Client: My target is a YbaB/EbfC family DNA-binding protein from Nocardiaceae, and the site spans a helix and a neighbouring strand and loop.

Target sequence: MTHARTTELDALVGRVQHRLDILRETHEQLDRIRFRVTSPDNLVTVVADGSGAMVELELAENLRSVSARRLSSTIATVAADAALAALDQREAILQSLQASLTDS

Starting nanobody: QVQLVESGGGLVQAGGSLRLSCAASGFTFNNYTMNWFRRAPGKEREFVAAIFGYSGSTFYTDSVQGRFTISRDHAKNTVSLQMNSLRPEDTAVYYCAAEAYSPDGPPDYWGQGTRVTVSA

Modelled complex:
């Protein structure tokens, strides 16, 4: 009776499903964001996630000659750099999502 | 093609100053940690200075702290190393290196090096 309308609905459903797949893939990309930054002296490593939150902090075992003030400053610097790197990747992924949804 | 090109090396007397420059072509520094390394005759390459790509914070090896200053110029796409109060032990080939933000690995790109000789 309405084969043309059924074909139109199938095409619409396919377009919606494709956009949902793009959104799911983007969500997975965002969840996988991890940026690891190590200080040049190799004493401090921070991992940041896609929100810029520090999810790991690693300190070398040989901290004997490093003052608490210098160590604190290094941690803060490395964490800030890791967070900014992760947030930049998040922005790039969101811009790619916008482009993909515009084309579809 | 990605390239880093150092310049500004030369011969200088102890107590003098030199300014090294590293020009990038084929990419921009903005999302890289930029480093200076040096190799003295008969020694392994060693870290000298770094400037973080996102924060712009600087790090120095202890022997150059207070004497050397790393800086970058985003408009010219260059990183510089101002070397003051030079000592004979600073004699080395100096290398510029760029490290992309990624999970692992050494610096991704290296310059050819520029020679600095500090005479007594």
């Amino acid at each position: 009776m309405t084969h043309a309308r059924t074909t139109e609905l199938d095409a619409l459903v396919g377009r919606v499903q494709h956009r949902l797949d793009i959104l799911r893939e983007t969500h997975e990309q965002l969840d996988r964001i991890r940026f690891r930054v190590t200080s040049p002296d190799n004493l401090v490593t921070v991992v940041a996630d896609g929100s810029g939150a520090m999810v790991e902090l690693e300190l070398a075992e040989n901290l004997r000659s490093v003052s608490a003030r210098r160590l604190s400053s290094t941690i803060a610097t490395v964490a800030a750099d890791a967070a900014l790197a992760a947030l930049d990747q998040r922005e790039a992924i969101l811009q790619s999502l916008q482009a993909s949804l515009t084309d579809s | 093609q990605v390239q880093l090109v150092e310049s500004g090396g030369g011969l200088v007397q102890a107590g003098g100053s030199l300014r090294l420059s590293c020009a990038a072509s084929g990419f921009t520094f903005n999302n890289y940690t930029m480093n200076w390394f040096r190799r003295a005759p008969g020694k392994e390459r060693e870290f000298v200075a770094a400037i973080f790509g996102y924060s712009g914070s600087t790090f120095y090896t202890d022997s150059v702290q207070g004497r050397f200053t790393i800086s970058r110029d985003h408009a010219k796409n260059t990183v510089s190393l101002q070397m003051n109060s030079l000592r004979p032990e600073d004699t080395a080939v100096y290398y510029c290196a760029a490290e992309a933000y990624s999970p692992d690995g050494p610096p991704d790109y290296w310059g050819q090096g520029t020679r600095v000789t500090v005479s007594a």

Consultant: All structures and binding effects here are computed, not measured, and reflect a prediction model's assessment of the interface. Numbering is sequential along each chain. Each variant is built on and compared with the reference, the best design so far.

Client: What does F59->M in CDR2 do?

Consultant: It is predicted to improve binding and becomes the reference. Methionine keeps the ring's contacts with target S39, P40 and T74 and adds D41, perhaps because a flexible chain follows this loop better.

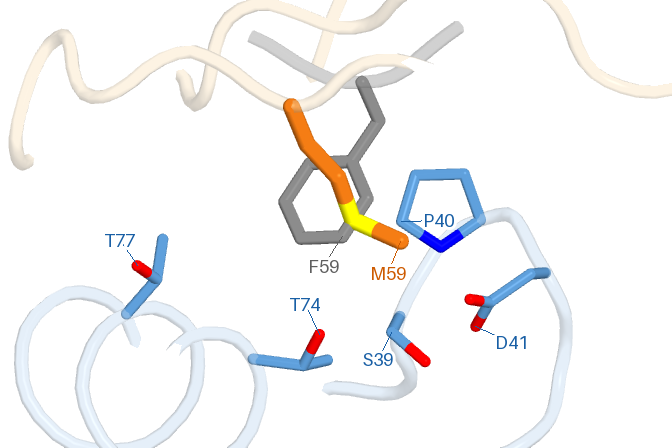
F59->M, with the old side chain gray, the new one orange, and target S39, P40, D41, T74 and T77 blue. These views use one predicted model apiece and draw its polar contacts as dashes; some don't hold up in repeat predictions, and the text doesn't count them.

Client: And Y54->R, E99->D and S102->G together?

Consultant: That variant is expected to be a much weaker binder, and the model cannot place it reliably. In the reference, CDR2's Y54 lies against target helix residues L84, A85 and D88, while the two CDR3 residues only graze the target.

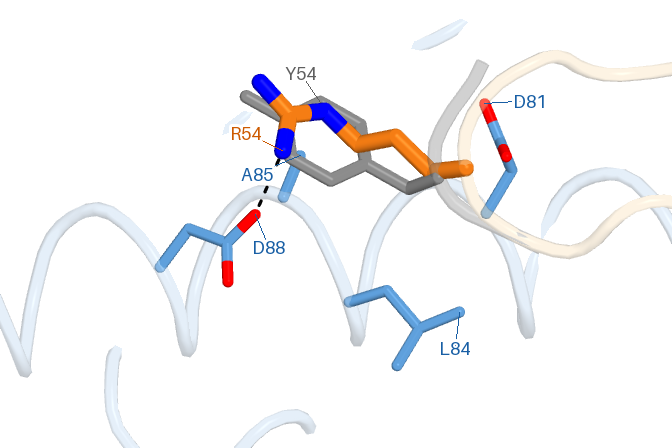
Y54->R beside target D81, L84, A85 and D88.

Client: What about G53->I, Y54->R and M59->F?

Consultant: They are expected to hurt badly. Arginine forms a salt bridge with target D88, but the backbone hydrogen bond to D81 disappears. Isoleucine finds no lasting partner, and phenylalanine covers less of the target loop.

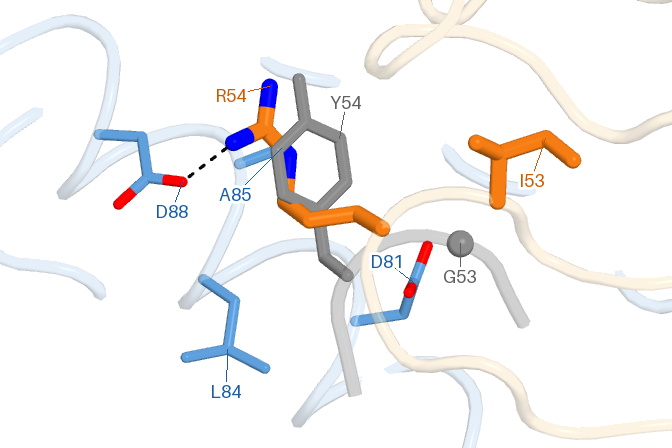
Y54->R and G53->I near target D81, L84, A85 and D88.

Client: How does Y54->L fare?

Consultant: It is predicted to impair binding. Leucine still meets target L84 and A85 but loses D88 and the backbone bond to D81, suggesting that hydrophobic contact is only part of tyrosine's job.

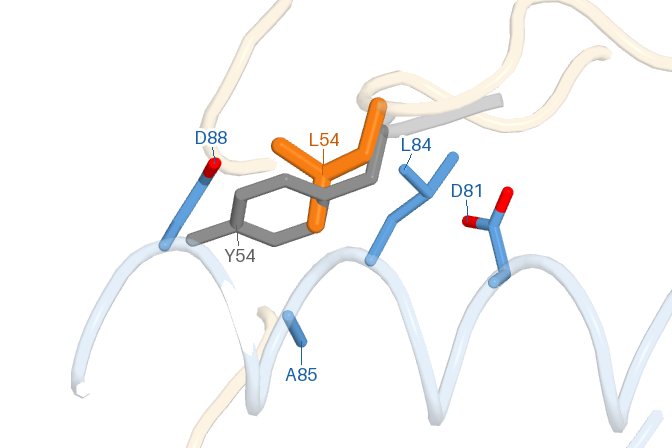
Y54->L with target D81, L84, A85 and D88.

Client: Suppose CDR2 takes A50->I, G53->M and S55->Y?

Consultant: It is far less likely to bind, by the model, and no dependable complex emerges. All three edits enlarge small residues facing target P40 or D81, so crowding is plausible, as is losing serine's hydrogen bond to D81.

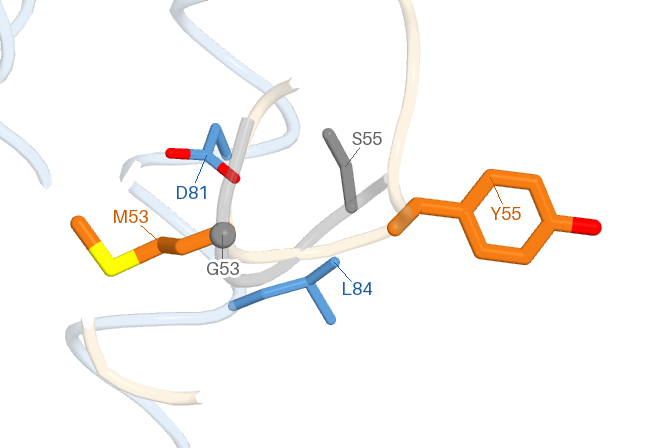
S55->Y and G53->M laid onto the earlier pose, near target D81 and L84.

Client: What of P103->I in CDR3?

Consultant: Expect a weaker binder. Proline skims target R36, and isoleucine skims R34 and R36, so the contacts don't explain the decline.

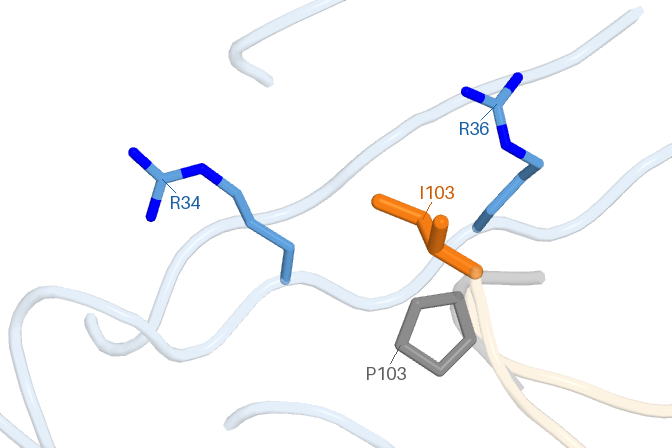
P103->I beside target R34 and R36.

Client: And Y54->R alone?

Consultant: It is predicted to be strongly deleterious. The nanobody's placement becomes uncertain; arginine may be a poor substitute for the ring on target L84 and A85, despite the acidic residues nearby.

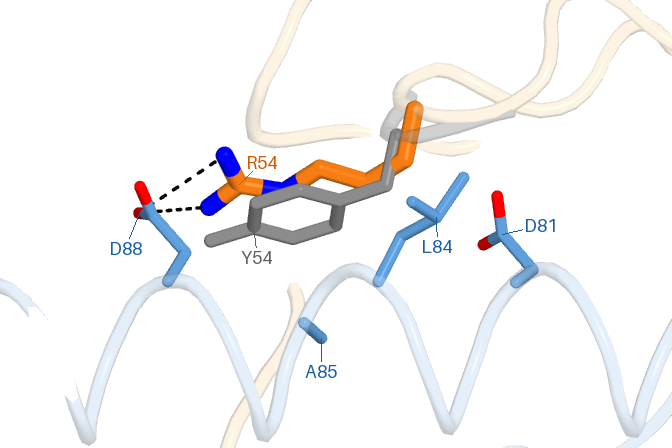
Y54->R near target D81, L84, A85 and D88.

Client: How about S55->T, E99->L and P103->I?

Consultant: Together they are expected to help, and all three enter the reference. Threonine keeps serine's hydrogen bonds to target D81 and, with its extra methyl, also reaches A80. Isoleucine now rests on target R36, while leucine has no stable contact. Binder G53 and Y54 gain hydrogen bonds to target D81 and D88, respectively. No single edit can take the credit.

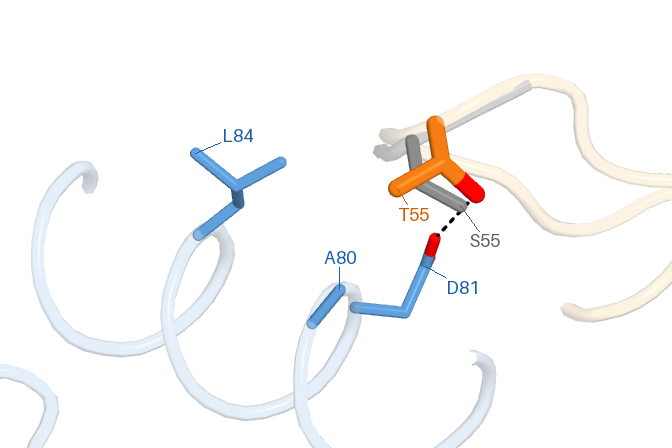
S55->T beside target A80, D81 and L84.

Client: What happens with Y54->V, T55->I and Y101->R?

Consultant: They are predicted to impair binding severely, leaving no trustworthy arrangement. Each removes a hydroxyl that bonds to target D81 or D88, and CDR3 loses its ring against target F35 and V37.

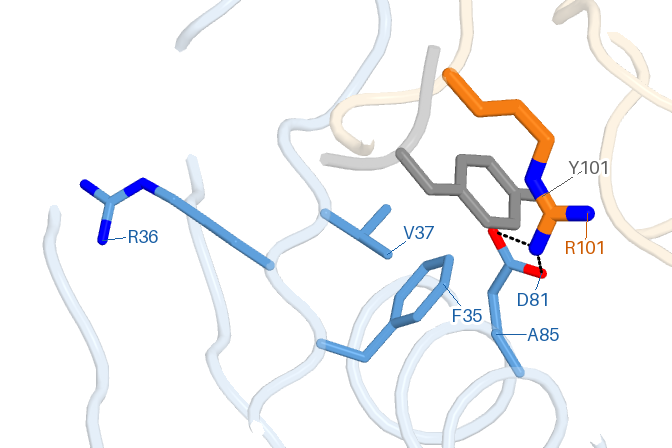
Y101->R with target F35, R36, V37, D81 and A85.

Client: And T33->L in CDR1 with Y101->F?

Consultant: The pair is expected to hurt greatly. Leucine reaches target P40 and phenylalanine preserves the ring's packing, but target D81 loses hydrogen bonds from binder positions 101 and 53. The missing hydroxyl is a plausible cause, though it isn't isolated.

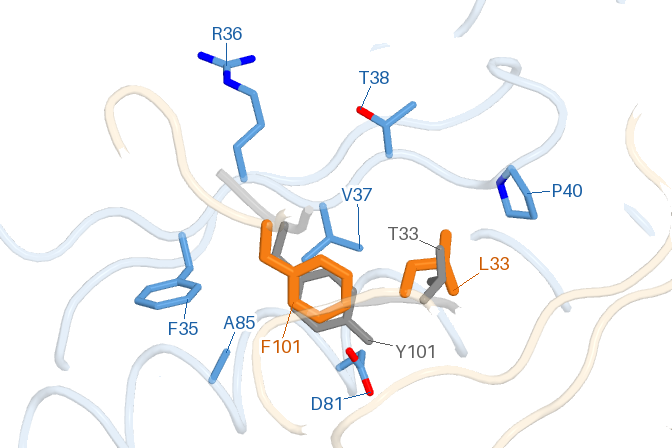
Y101->F and T33->L near target F35, V37, P40 and D81.

Client: What about G53->I, Y54->R and I103->P?

Consultant: The combination is predicted to be roughly neutral, so the reference stays. Arginine pairs with target D88, while backbone bonds to D81 and packing on R36 are lost. New contacts with target P40 and D41 may compensate.

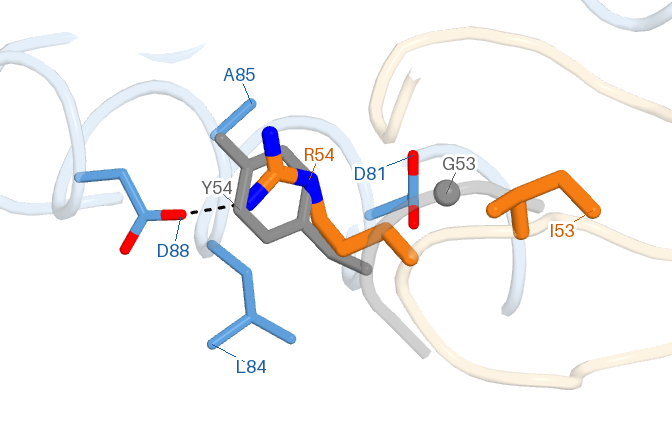
Y54->R and G53->I beside target D81, L84, A85 and D88.

Client: And F52->E with S102->E?

Consultant: Binding is much less likely, by the model, which finds no convincing fit. Binder F52 sits among target P40, T77, V78 and D81, where glutamate would presumably bury a charge beside another acid. Binder S102's backbone bond to target R36 may suffer too.

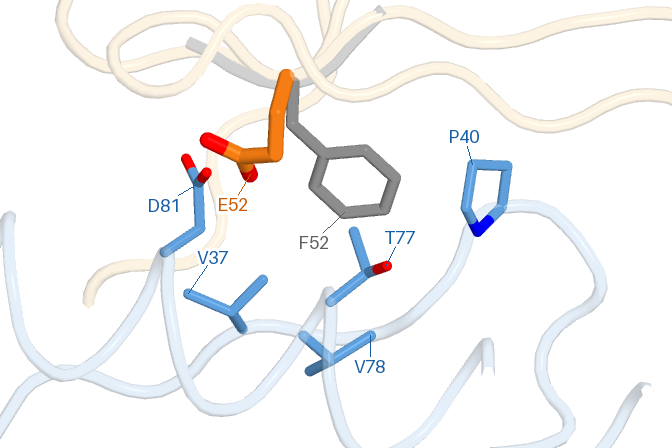
F52->E laid onto the earlier pose, among target V37, P40, T77, V78 and D81.

Client: How do F52->V and T55->Y do?

Consultant: This is expected to be a far weaker binder. Its position is unresolved, but valine may underfill the ring's space while tyrosine crowds target A80 and D81.

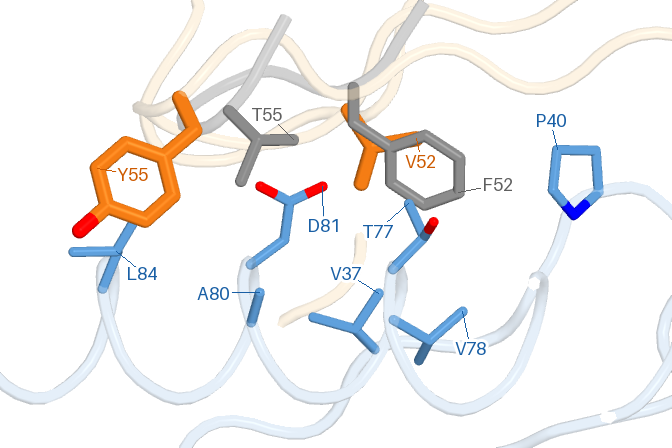
T55->Y and F52->V near target P40, T77, V78, A80 and D81.

Client: And T55->W by itself?

Consultant: It is predicted to be highly deleterious, with no credible docking. Tryptophan lacks the hydroxyl that bonds to target D81 and is probably too bulky here.

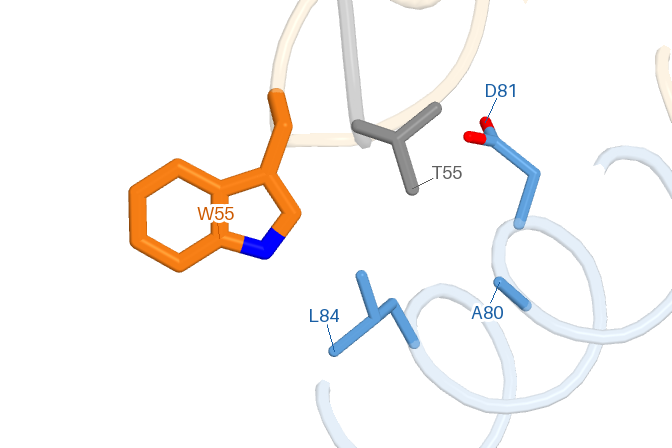
T55->W laid onto the earlier pose, beside target A80, D81 and L84.

Client: What about N31->V, M59->N and I103->Q?

Consultant: They are expected to hurt considerably. Asparagine trades packing on the target loop for hydrogen bonds to target S73 and T74, and the other two hold no steady contact. Despite new packing elsewhere on that loop, bonds to target D81, D88 and R70 are lost.

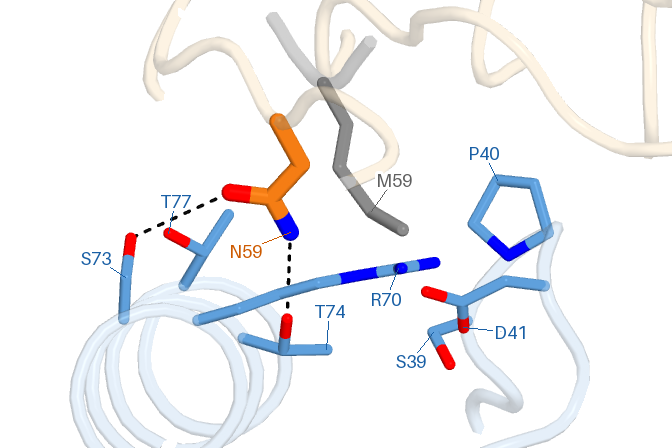
M59->N with target S39, P40, S73 and T74.

Client: And N35->D, T55->R and S57->N?

Consultant: The model rates this variant far less likely to bind and cannot settle its placement. The original residues face target P40, D81 and T77, respectively. Arginine may be too long to replace threonine, though the other edits could contribute.

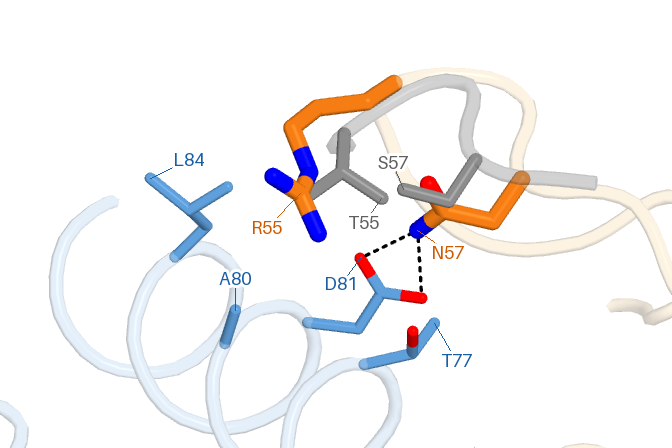
T55->R and S57->N near target T77, A80, D81 and L84.

Client: What do G53->Y and G56->I do?

Consultant: They are predicted to be beneficial, and both join the reference. Tyrosine keeps glycine's backbone bond to target D81, while isoleucine has no persistent contact. The gain may be indirect, since binder Y54 now presses against target D81, and binder L99 against target P40.

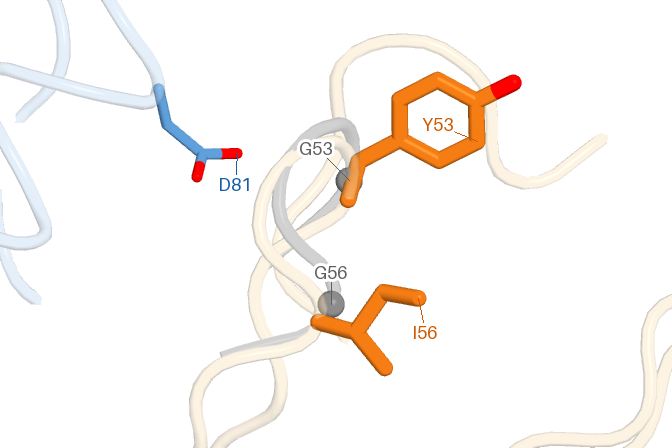
G53->Y and G56->I beside target D81.

Client: How about Y101->R alone?

Consultant: It is predicted to impair binding sharply. Arginine makes a salt bridge with target D81 but leaves F35, and binder Y53 and T55 lose their hydrogen bonds to that aspartate. One charge pair apparently cannot replace the ring and this network.

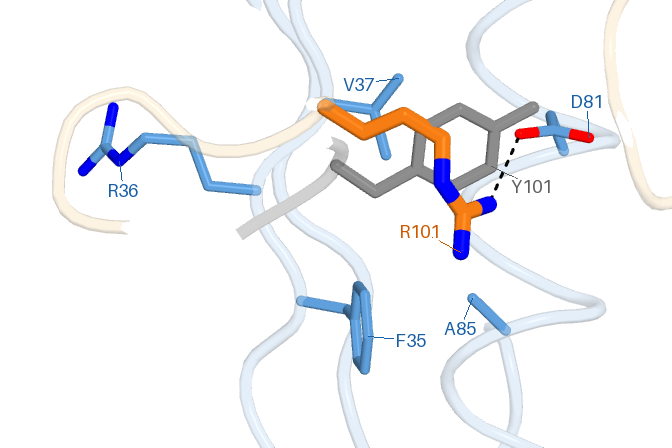
Y101->R near target F35, R36, V37, D81 and A85.

Client: And Y54->R on this reference?

Consultant: Expect a much weaker binder. Arginine keeps the backbone bond to target D81 and pairs with D88, but no longer packs against D81 or A85. The ring's fit seems to matter more than complementary charge.

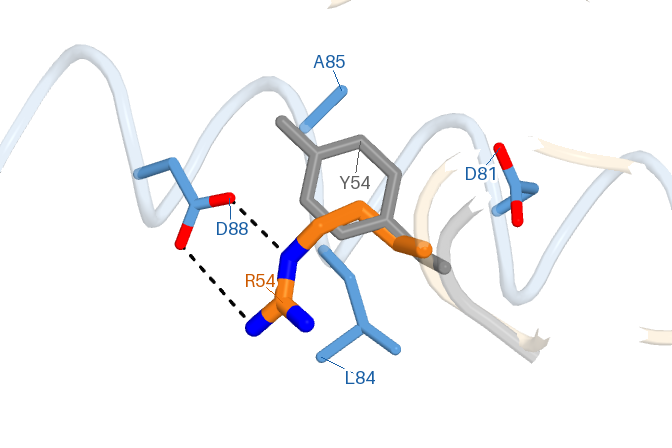
Y54->R with target D81, L84, A85 and D88.

Client: Which design comes out best?

Consultant: The one carrying G53->Y, S55->T, G56->I, F59->M, E99->L and P103->I. It is expected to be a much stronger binder than the start, though confidence in its interface is moderate.

Its sequence: QVQLVESGGGLVQAGGSLRLSCAASGFTFNNYTMNWFRRAPGKEREFVAAIFYYTISTMYTDSVQGRFTISRDHAKNTVSLQMNSLRPEDTAVYYCAALAYSIDGPPDYWGQGTRVTVSA

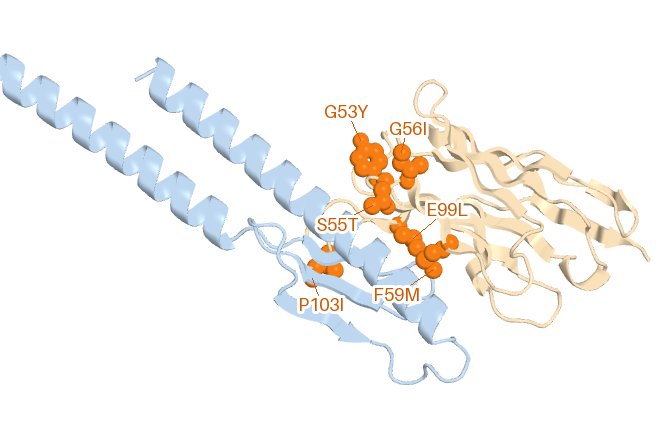
The final complex, with the target pale blue, the binder pale orange and side chains that differ from the start as orange spheres.

Client: So what does this target want from a binder?

Consultant: The predictions favor hydrogen bonds around target D81, surrounded by close packing. The binder supplies them through the backbone at 53 to 55, a small hydroxyl-bearing side chain at 55, and tyrosine at 101, whose ring also covers target F35 and V37. They also favor tyrosine at 54 along target L84, A85 and D88, phenylalanine at 52 between the target's loop and helix, and methionine at 59 against target P40.

They argue against bulk at binder position 55 and, less certainly, a small or acidic residue at 52. Arginine at 54 or 101 is best avoided too: even with a salt bridge to the helix, either edit alone is predicted to hurt badly.